# Reading a Binder Interface, One Mutation at a Time

The target is a cytidyltransferase-like domain-containing protein; the sequence shown may be only one of its domains. The binder is a 90-residue minibinder.

Target sequence: MTRRVGYAAGAFDLFHIGHLNILKHARSACDHLIAGVVSDDMLRLTKGIEPVVPLAERLEIVRQIRYVDEVCAETVPDKLDVWWELRFDVFFKGDDWRGTEKGMRLEREFAAVGVEVVYFPYTVTTSSSQLRRALDALAG

Starting design: MSEEEIEELLEEFDEILEKLAEYLEEHGDDVESEEFKELFERKYRQVEKIVKAIAGSSKRSEFFSEFMERYDDRHEEFNKLFRRFYRFLR

The binder lays helices 2 and 3 against the target. Along helix 2, F36 and F40 sit against the target's W84, K43 pairs with D81, R45 with E85, and E48 hydrogen-bonds to T75. V51, I54 and A55 cover L45. Helix 3 brings Y71 and H75 to the loop at P77 and D78, then F82, R83 and Y86 to W83, W84, A112 and V113. In the loop before helix 2, E32 pairs with the target's R87.

Structures and rankings alike come from a prediction model's view of the interface, not from a lab. Each mutant is compared with the parent sequence, the best-ranked design so far, and replaces it only by ranking higher.

## R to M at 60, N to Y at 79, R to N at 90

The mutant with M60, Y79 and N90 ranks far lower than the parent sequence, which stays. In the parent, R60 lies against the target's L45, while N79 and R90 make only slight contact. The model places none of the three new side chains confidently, so the contacts cannot say which mutation does the harm.

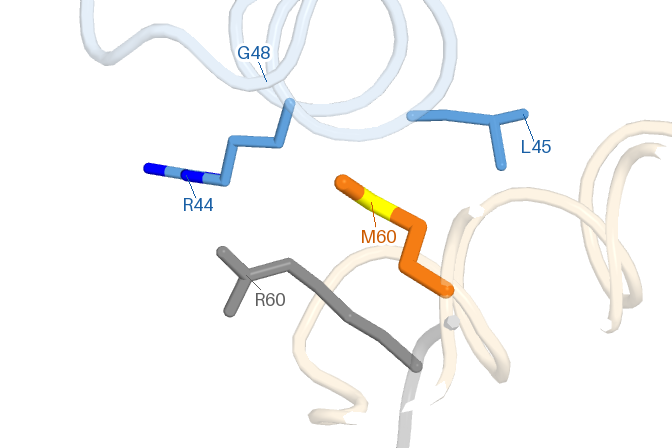
R to M at position 60, drawn with the target's R44, L45 and G48. Throughout, dashed lines are the polar contacts of just the one model drawn; the description keeps to bonds found in a majority of the models.

## A to R at 55, R to N at 83

With R55 and N83 together, predicted binding is greatly reduced, and the parent sequence is kept. A55 is a small side chain tucked beside the target's D41 and L45; R83 lies along A112. Neither replacement gets a trustworthy position. One possible reason is that a long, charged arginine is too bulky for the place alanine fills.

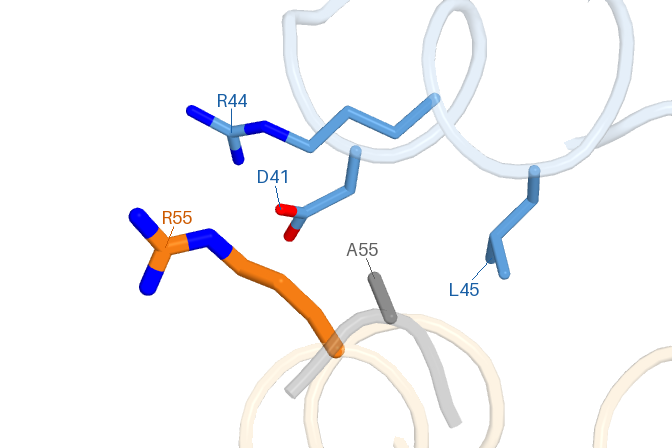
A to R at position 55, with the target's D41, R44 and L45.

## Y to F at 71

Replacing Y71 with F, a single mutation, is predicted to be beneficial, and F71 enters the parent sequence. Y71 touches P77 and D78 and hydrogen-bonds to D81; F71 lacks the hydroxyl, loses that bond and only grazes P77. Elsewhere, N79 gains a hydrogen bond to D78 and R83 reaches E109, though A55 and F64 lose contact with L45. Perhaps these new polar contacts repay the lost one.

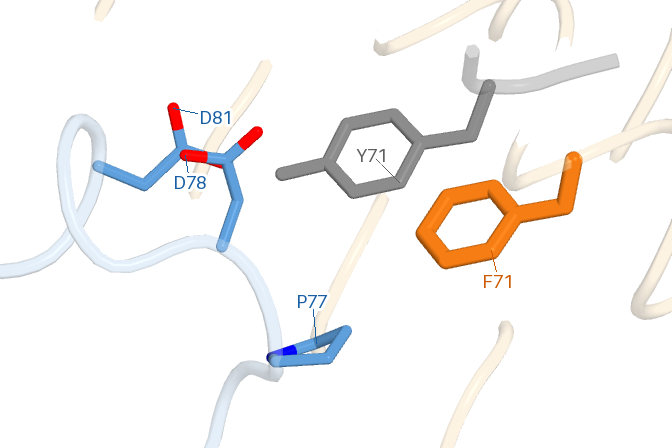
Y to F at position 71, with the target's P77, D78 and D81.

## H to K at 75

The mutant with K75 is inferior by the score, so H75 stays. H75 rests on the target's D78 and hydrogen-bonds to D81. K75 gains a salt bridge with D78 but gives up the bond to D81, and N79 and R83 lose their contacts with D78 and E109. The new charge pair probably does not make up for these losses.

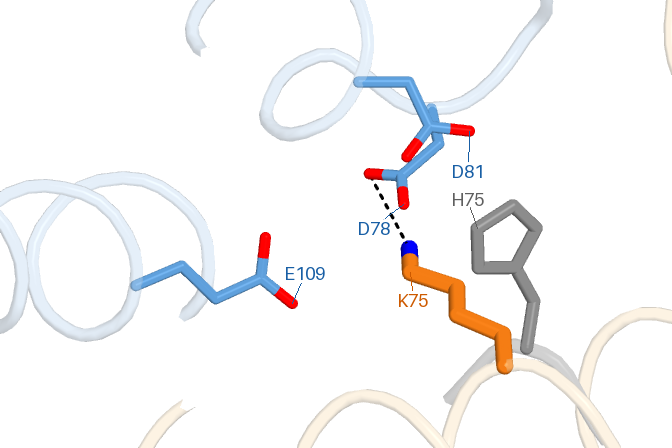
H to K at position 75, with the target's D78, D81 and E109.

## F to L at 88

Swapping F88 for L gives a predicted loss, and the parent sequence is unchanged. F88, near the binder's end, lies against the target's G114; the smaller, non-aromatic L88 has no lasting contact. H75 also loses its hydrogen bond to D81, although F64 regains L45 and T46. The lost aromatic surface is a plausible cause.

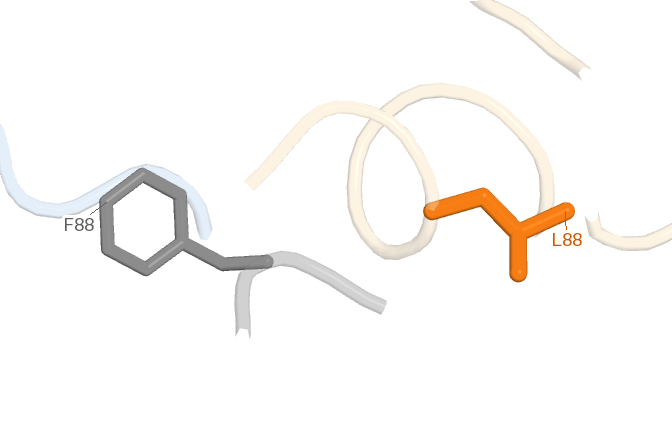
F to L at position 88, with the old binder laid onto the new pose and no target residue close enough to be drawn.

## V to G at 31, Y to W at 44

Together, G31 and W44 rank lower than the parent sequence, and neither is carried forward. Position 31 only brushes W84 before and after. W44 keeps all of Y44's contacts with V76, D81 and E85 and adds V82. The contacts therefore do not explain the loss; glycine's added flexibility in the loop is one possibility.

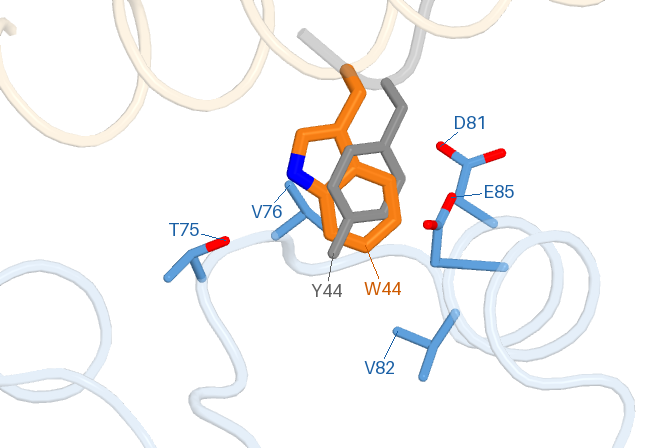
Y to W at position 44, with the target's T75, V76, D81, V82 and E85.

## Y to L at 44, N to Q at 79, Y to L at 86

For the mutant with L44, Q79 and L86, predicted binding is reduced, and the parent sequence holds. L44 still touches D81 and E85 but leaves V76. Q79 loses N79's hydrogen bond to D78 and most of its contact with L80. L86 keeps V113 and adds A112. The lost polar contact at 79 may matter, but the three mutations cannot be separated.

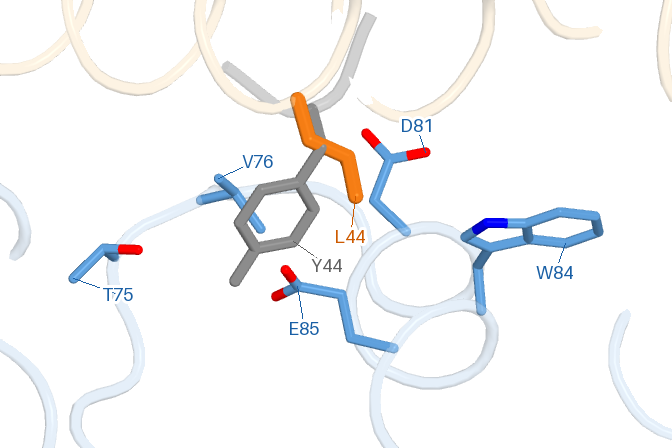
Y to L at position 44, with the target's T75, V76, D81, W84 and E85.

## E to D at 32, E to T at 41, E to Y at 48

This triple mutant, with D32, T41 and Y48, ranks far below the parent sequence and is set aside. The shorter D32 no longer reaches the target's R87, ending a salt bridge. T41 removes a negative charge that sat near E85, in principle a relief. Y48 still covers T75 but without E48's hydrogen bond. Lost polar pairing probably contributes.

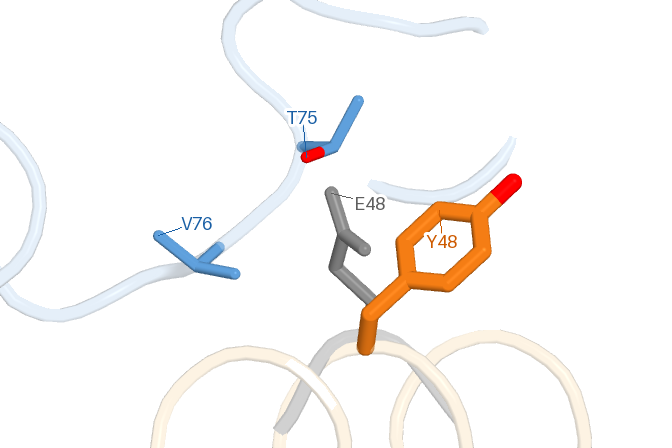
E to Y at position 48, with the target's T75 and V76.

## F to K at 40, E to N at 41, K to N at 43

Putting K at 40 and N at both 41 and 43 is predicted to be strongly deleterious; the parent sequence remains. F40 covers D81 and W84, and K43 forms a salt bridge with D81. None of the new side chains is placed with confidence. The set removes an aromatic ring and a positive charge from the same patch, a likely but unproven cause.

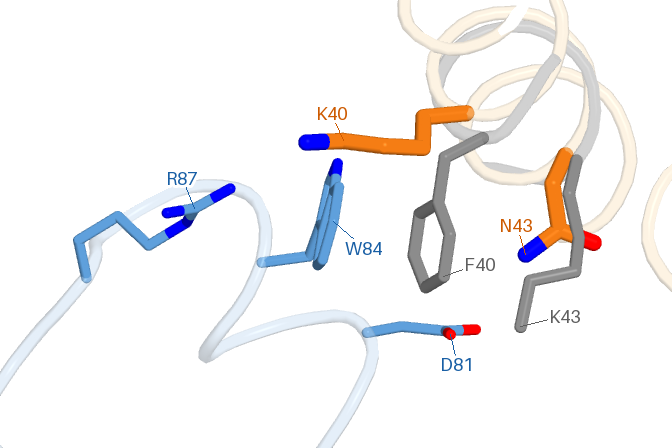
F to K at position 40 and K to N at position 43, laid onto the earlier design's pose, with the target's D81, W84 and R87.

## E to Q at 32, F to W at 71, R to Q at 83

The mutant with Q32, W71 and Q83 ranks lower, and the parent sequence stays. Uncharged Q32 loses the salt bridge with the target's R87, and Q83 loses the one R83 makes with E109. W71 gains contact with D78, yet H75 and N79 lose their hydrogen bonds. Two missing charge pairs fit the result, without isolating either.

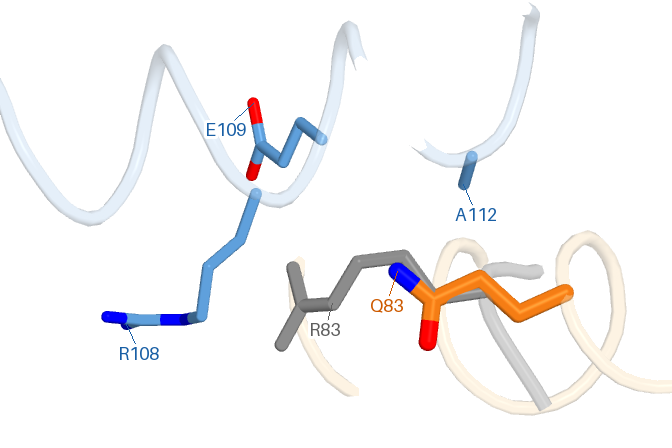
R to Q at position 83, with the target's R108, E109 and A112.

## H to N at 75, N to L at 79

With N75 and L79, predicted binding falls sharply, and both mutations are dropped. N75 only grazes D78 and loses H75's hydrogen bond to D81. L79 covers L80 and E109 but cannot replace N79's hydrogen bond to D78. Two polar links to acidic residues vanish together, which may outweigh the added greasy contact.

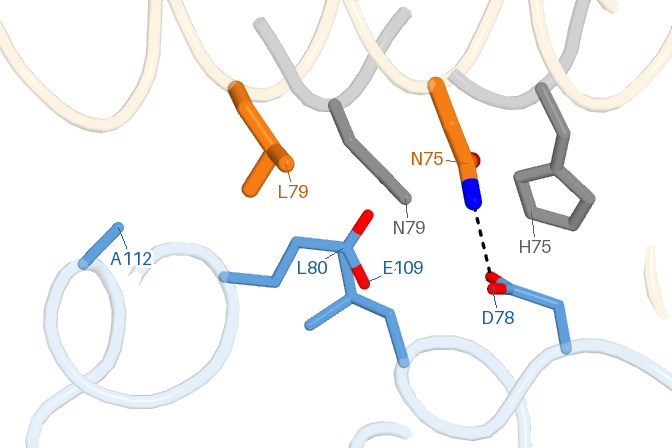
H to N at position 75 and N to L at position 79, with the old binder laid onto the new pose and the target's D78, L80, E109 and A112.

## Y to L at 44, M to S at 68

L44 combined with S68 is predicted to be neutral, so the parent sequence is not replaced. L44 leaves V76 but stays on D81 and E85, while the small, polar S68 gives up M68's contact with L45. K37 newly covers W84, which may offset some of the loss.

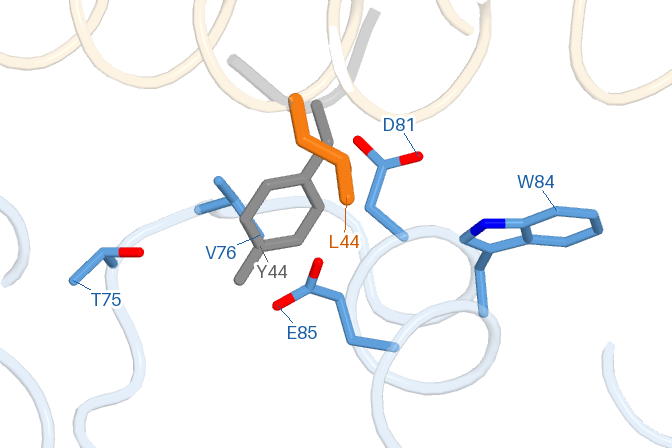
Y to L at position 44, with the target's T75, V76, D81, W84 and E85.

## F to Q at 40, E to D at 48, F to N at 71

The mutant with Q40, D48 and N71 ranks much lower than the parent sequence, which is retained. Q40 still touches W84 but not D81. D48, one carbon shorter than E48, only skims T75 and V76 and loses the hydrogen bond. N71 merely brushes D78. The loss of two aromatic rings and E48's reach is a reasonable suspect.

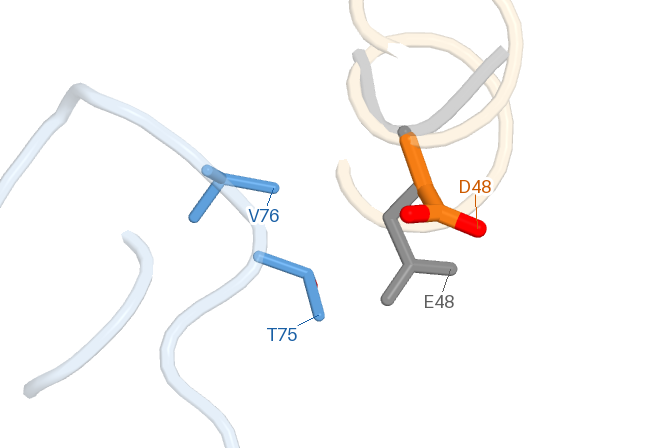
E to D at position 48, with the target's T75 and V76.

## F to Y at 40, Y to K at 44, H to R at 75

Y40, K44 and R75 together are superior by the score, and all three enter the parent sequence. Y40 keeps F40's contacts with D81 and W84 and adds a hydrogen bond to D81. K44 stays on V76 and forms a salt bridge with E85. R75 pairs with D78 and also covers P77. Added polar and charge pairing with an acidic patch probably helps, though no single mutation can claim the gain.

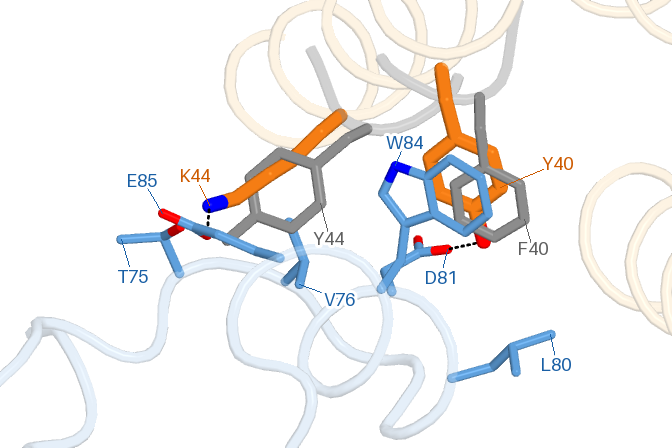
F to Y at position 40 and Y to K at position 44, with the target's T75, V76, L80, D81, W84 and E85.

## K to N at 43, K to S at 52

The double mutant with N43 and S52 shows a large predicted loss, leaving the parent sequence in place. K43 holds its salt bridge with D81; K52 lies only loosely near D41. Neither new side chain is confidently placed. Both mutations remove positive charge facing target acids, a plausible reason.

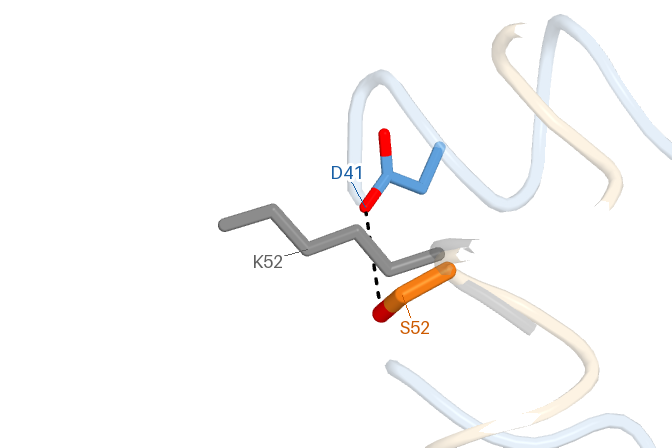
K to S at position 52, with the target's D41.

## I to L at 54

Exchanging I54 for L, alone, leaves predicted binding unchanged, so I54 stays. Both side chains cover L45, as expected for two greasy residues of equal size. Y86 shifts from W83 to L80 and A112, with no clear net effect.

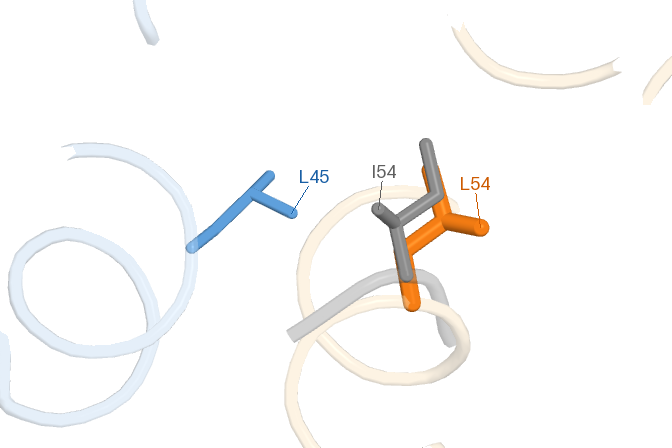
I to L at position 54, with the target's L45.

## E to P at 76, R to L at 87

For P76 with L87, the predicted ranking drops, and the parent sequence stands. Neither binder residue touches the target before or after, yet the whole pose shifts: E32 loses the target's R87, and Y40 and K44 lose contact with D81 and V76. Proline fits poorly inside a helix, so P76 may disturb helix 3.

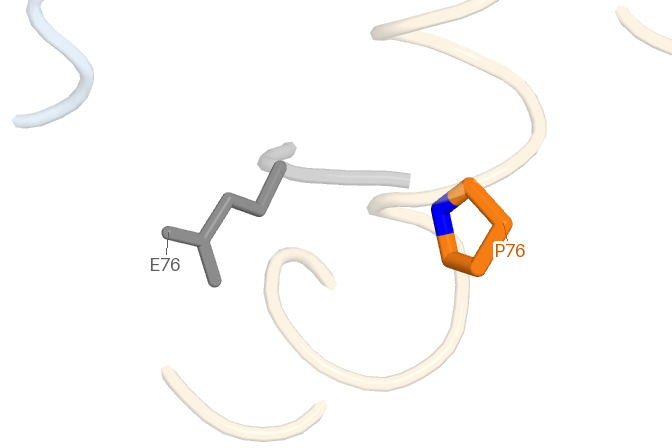
E to P at position 76, with the old binder laid onto the new pose and no target residue close enough to be drawn.

## L to M at 20, I to M at 54

M20 and M54 together bring a predicted gain, and both join the parent sequence. Position 20, in helix 1, never touches the target, and M54 contacts L45 less than I54 does. The visible gain is at K59, which now covers L45 and hydrogen-bonds to the backbone of R44 and L45. How the mutations cause this is unclear.

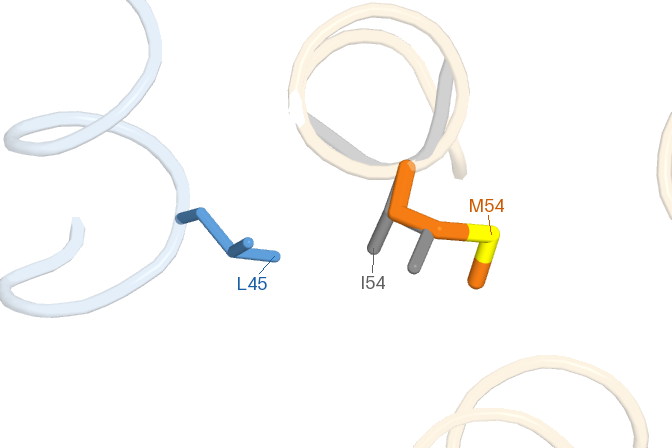
I to M at position 54, with the target's L45.

## E to M at 48, A to R at 55, K to S at 59

The mutant with M48, R55 and S59 ranks far lower, and the parent sequence is kept. M48 covers T75 without E48's hydrogen bond. R55 forms a salt bridge with D41 but lies near the like-charged R44. S59 is too short to keep K59's contacts. The lost hydrogen bonds are a likely factor, though the shares are unknown.

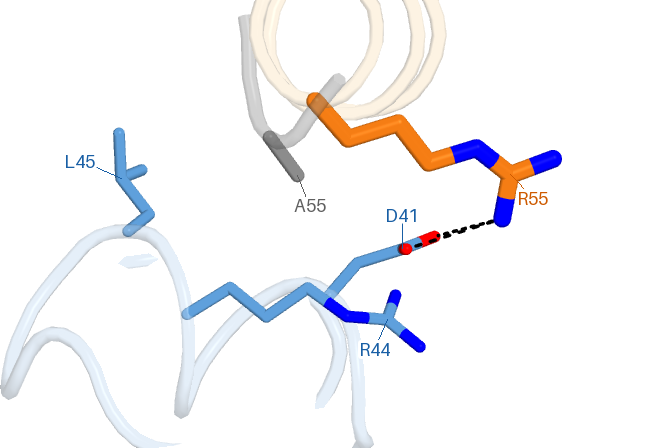
A to R at position 55, with the target's D41, R44 and L45.

## The final design

The last parent sequence is the best overall, and ranks far higher than the starting design. It carries M20, Y40, K44, M54, F71 and R75, and its predicted interface is confident.

Final design: MSEEEIEELLEEFDEILEKMAEYLEEHGDDVESEEFKELYERKKRQVEKIVKAMAGSSKRSEFFSEFMERFDDRREEFNKLFRRFYRFLR

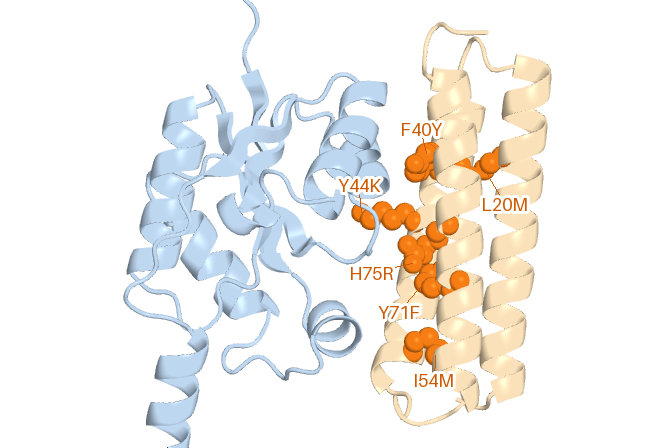
The whole final complex, with the target pale blue, the binder pale orange and the side chains that differ from the start as orange spheres.

## What this target wants from a binder

The predictions favor a binder that answers the target's acidic residues with positive or hydrogen-bonding side chains and covers its greasy spots.

On helix 2, position 40 favors an aromatic ring against W84, with tyrosine adding a bond to D81; K and Q appear only in mutants that rank far lower. Keep K at 43 for D81. At 44, K can pair with E85, though L is tolerated in one combination. E48 suits T75: D, Y and M each lose its hydrogen bond, always alongside other mutations. Position 55 favors a small residue, since both mutants with arginine there fall sharply. Position 54 accepts I, L or M near L45.

On helix 3, F at 71 is the clearest lesson, because it is tested alone. Position 75 needs more than positive charge: K alone ranks lower, while R succeeds only in company with Y40 and K44. N79 and R83 are best kept for D78 and E109, and F88 for its aromatic bulk. In the loops, E32 suits the target's R87, and K59 the backbone at R44 and L45.

Avoid shortening or neutralizing side chains that form these polar pairs, crowding position 55, and placing proline within helix 3. Most of this advice rests on combined mutations, so single mutants are the natural next test.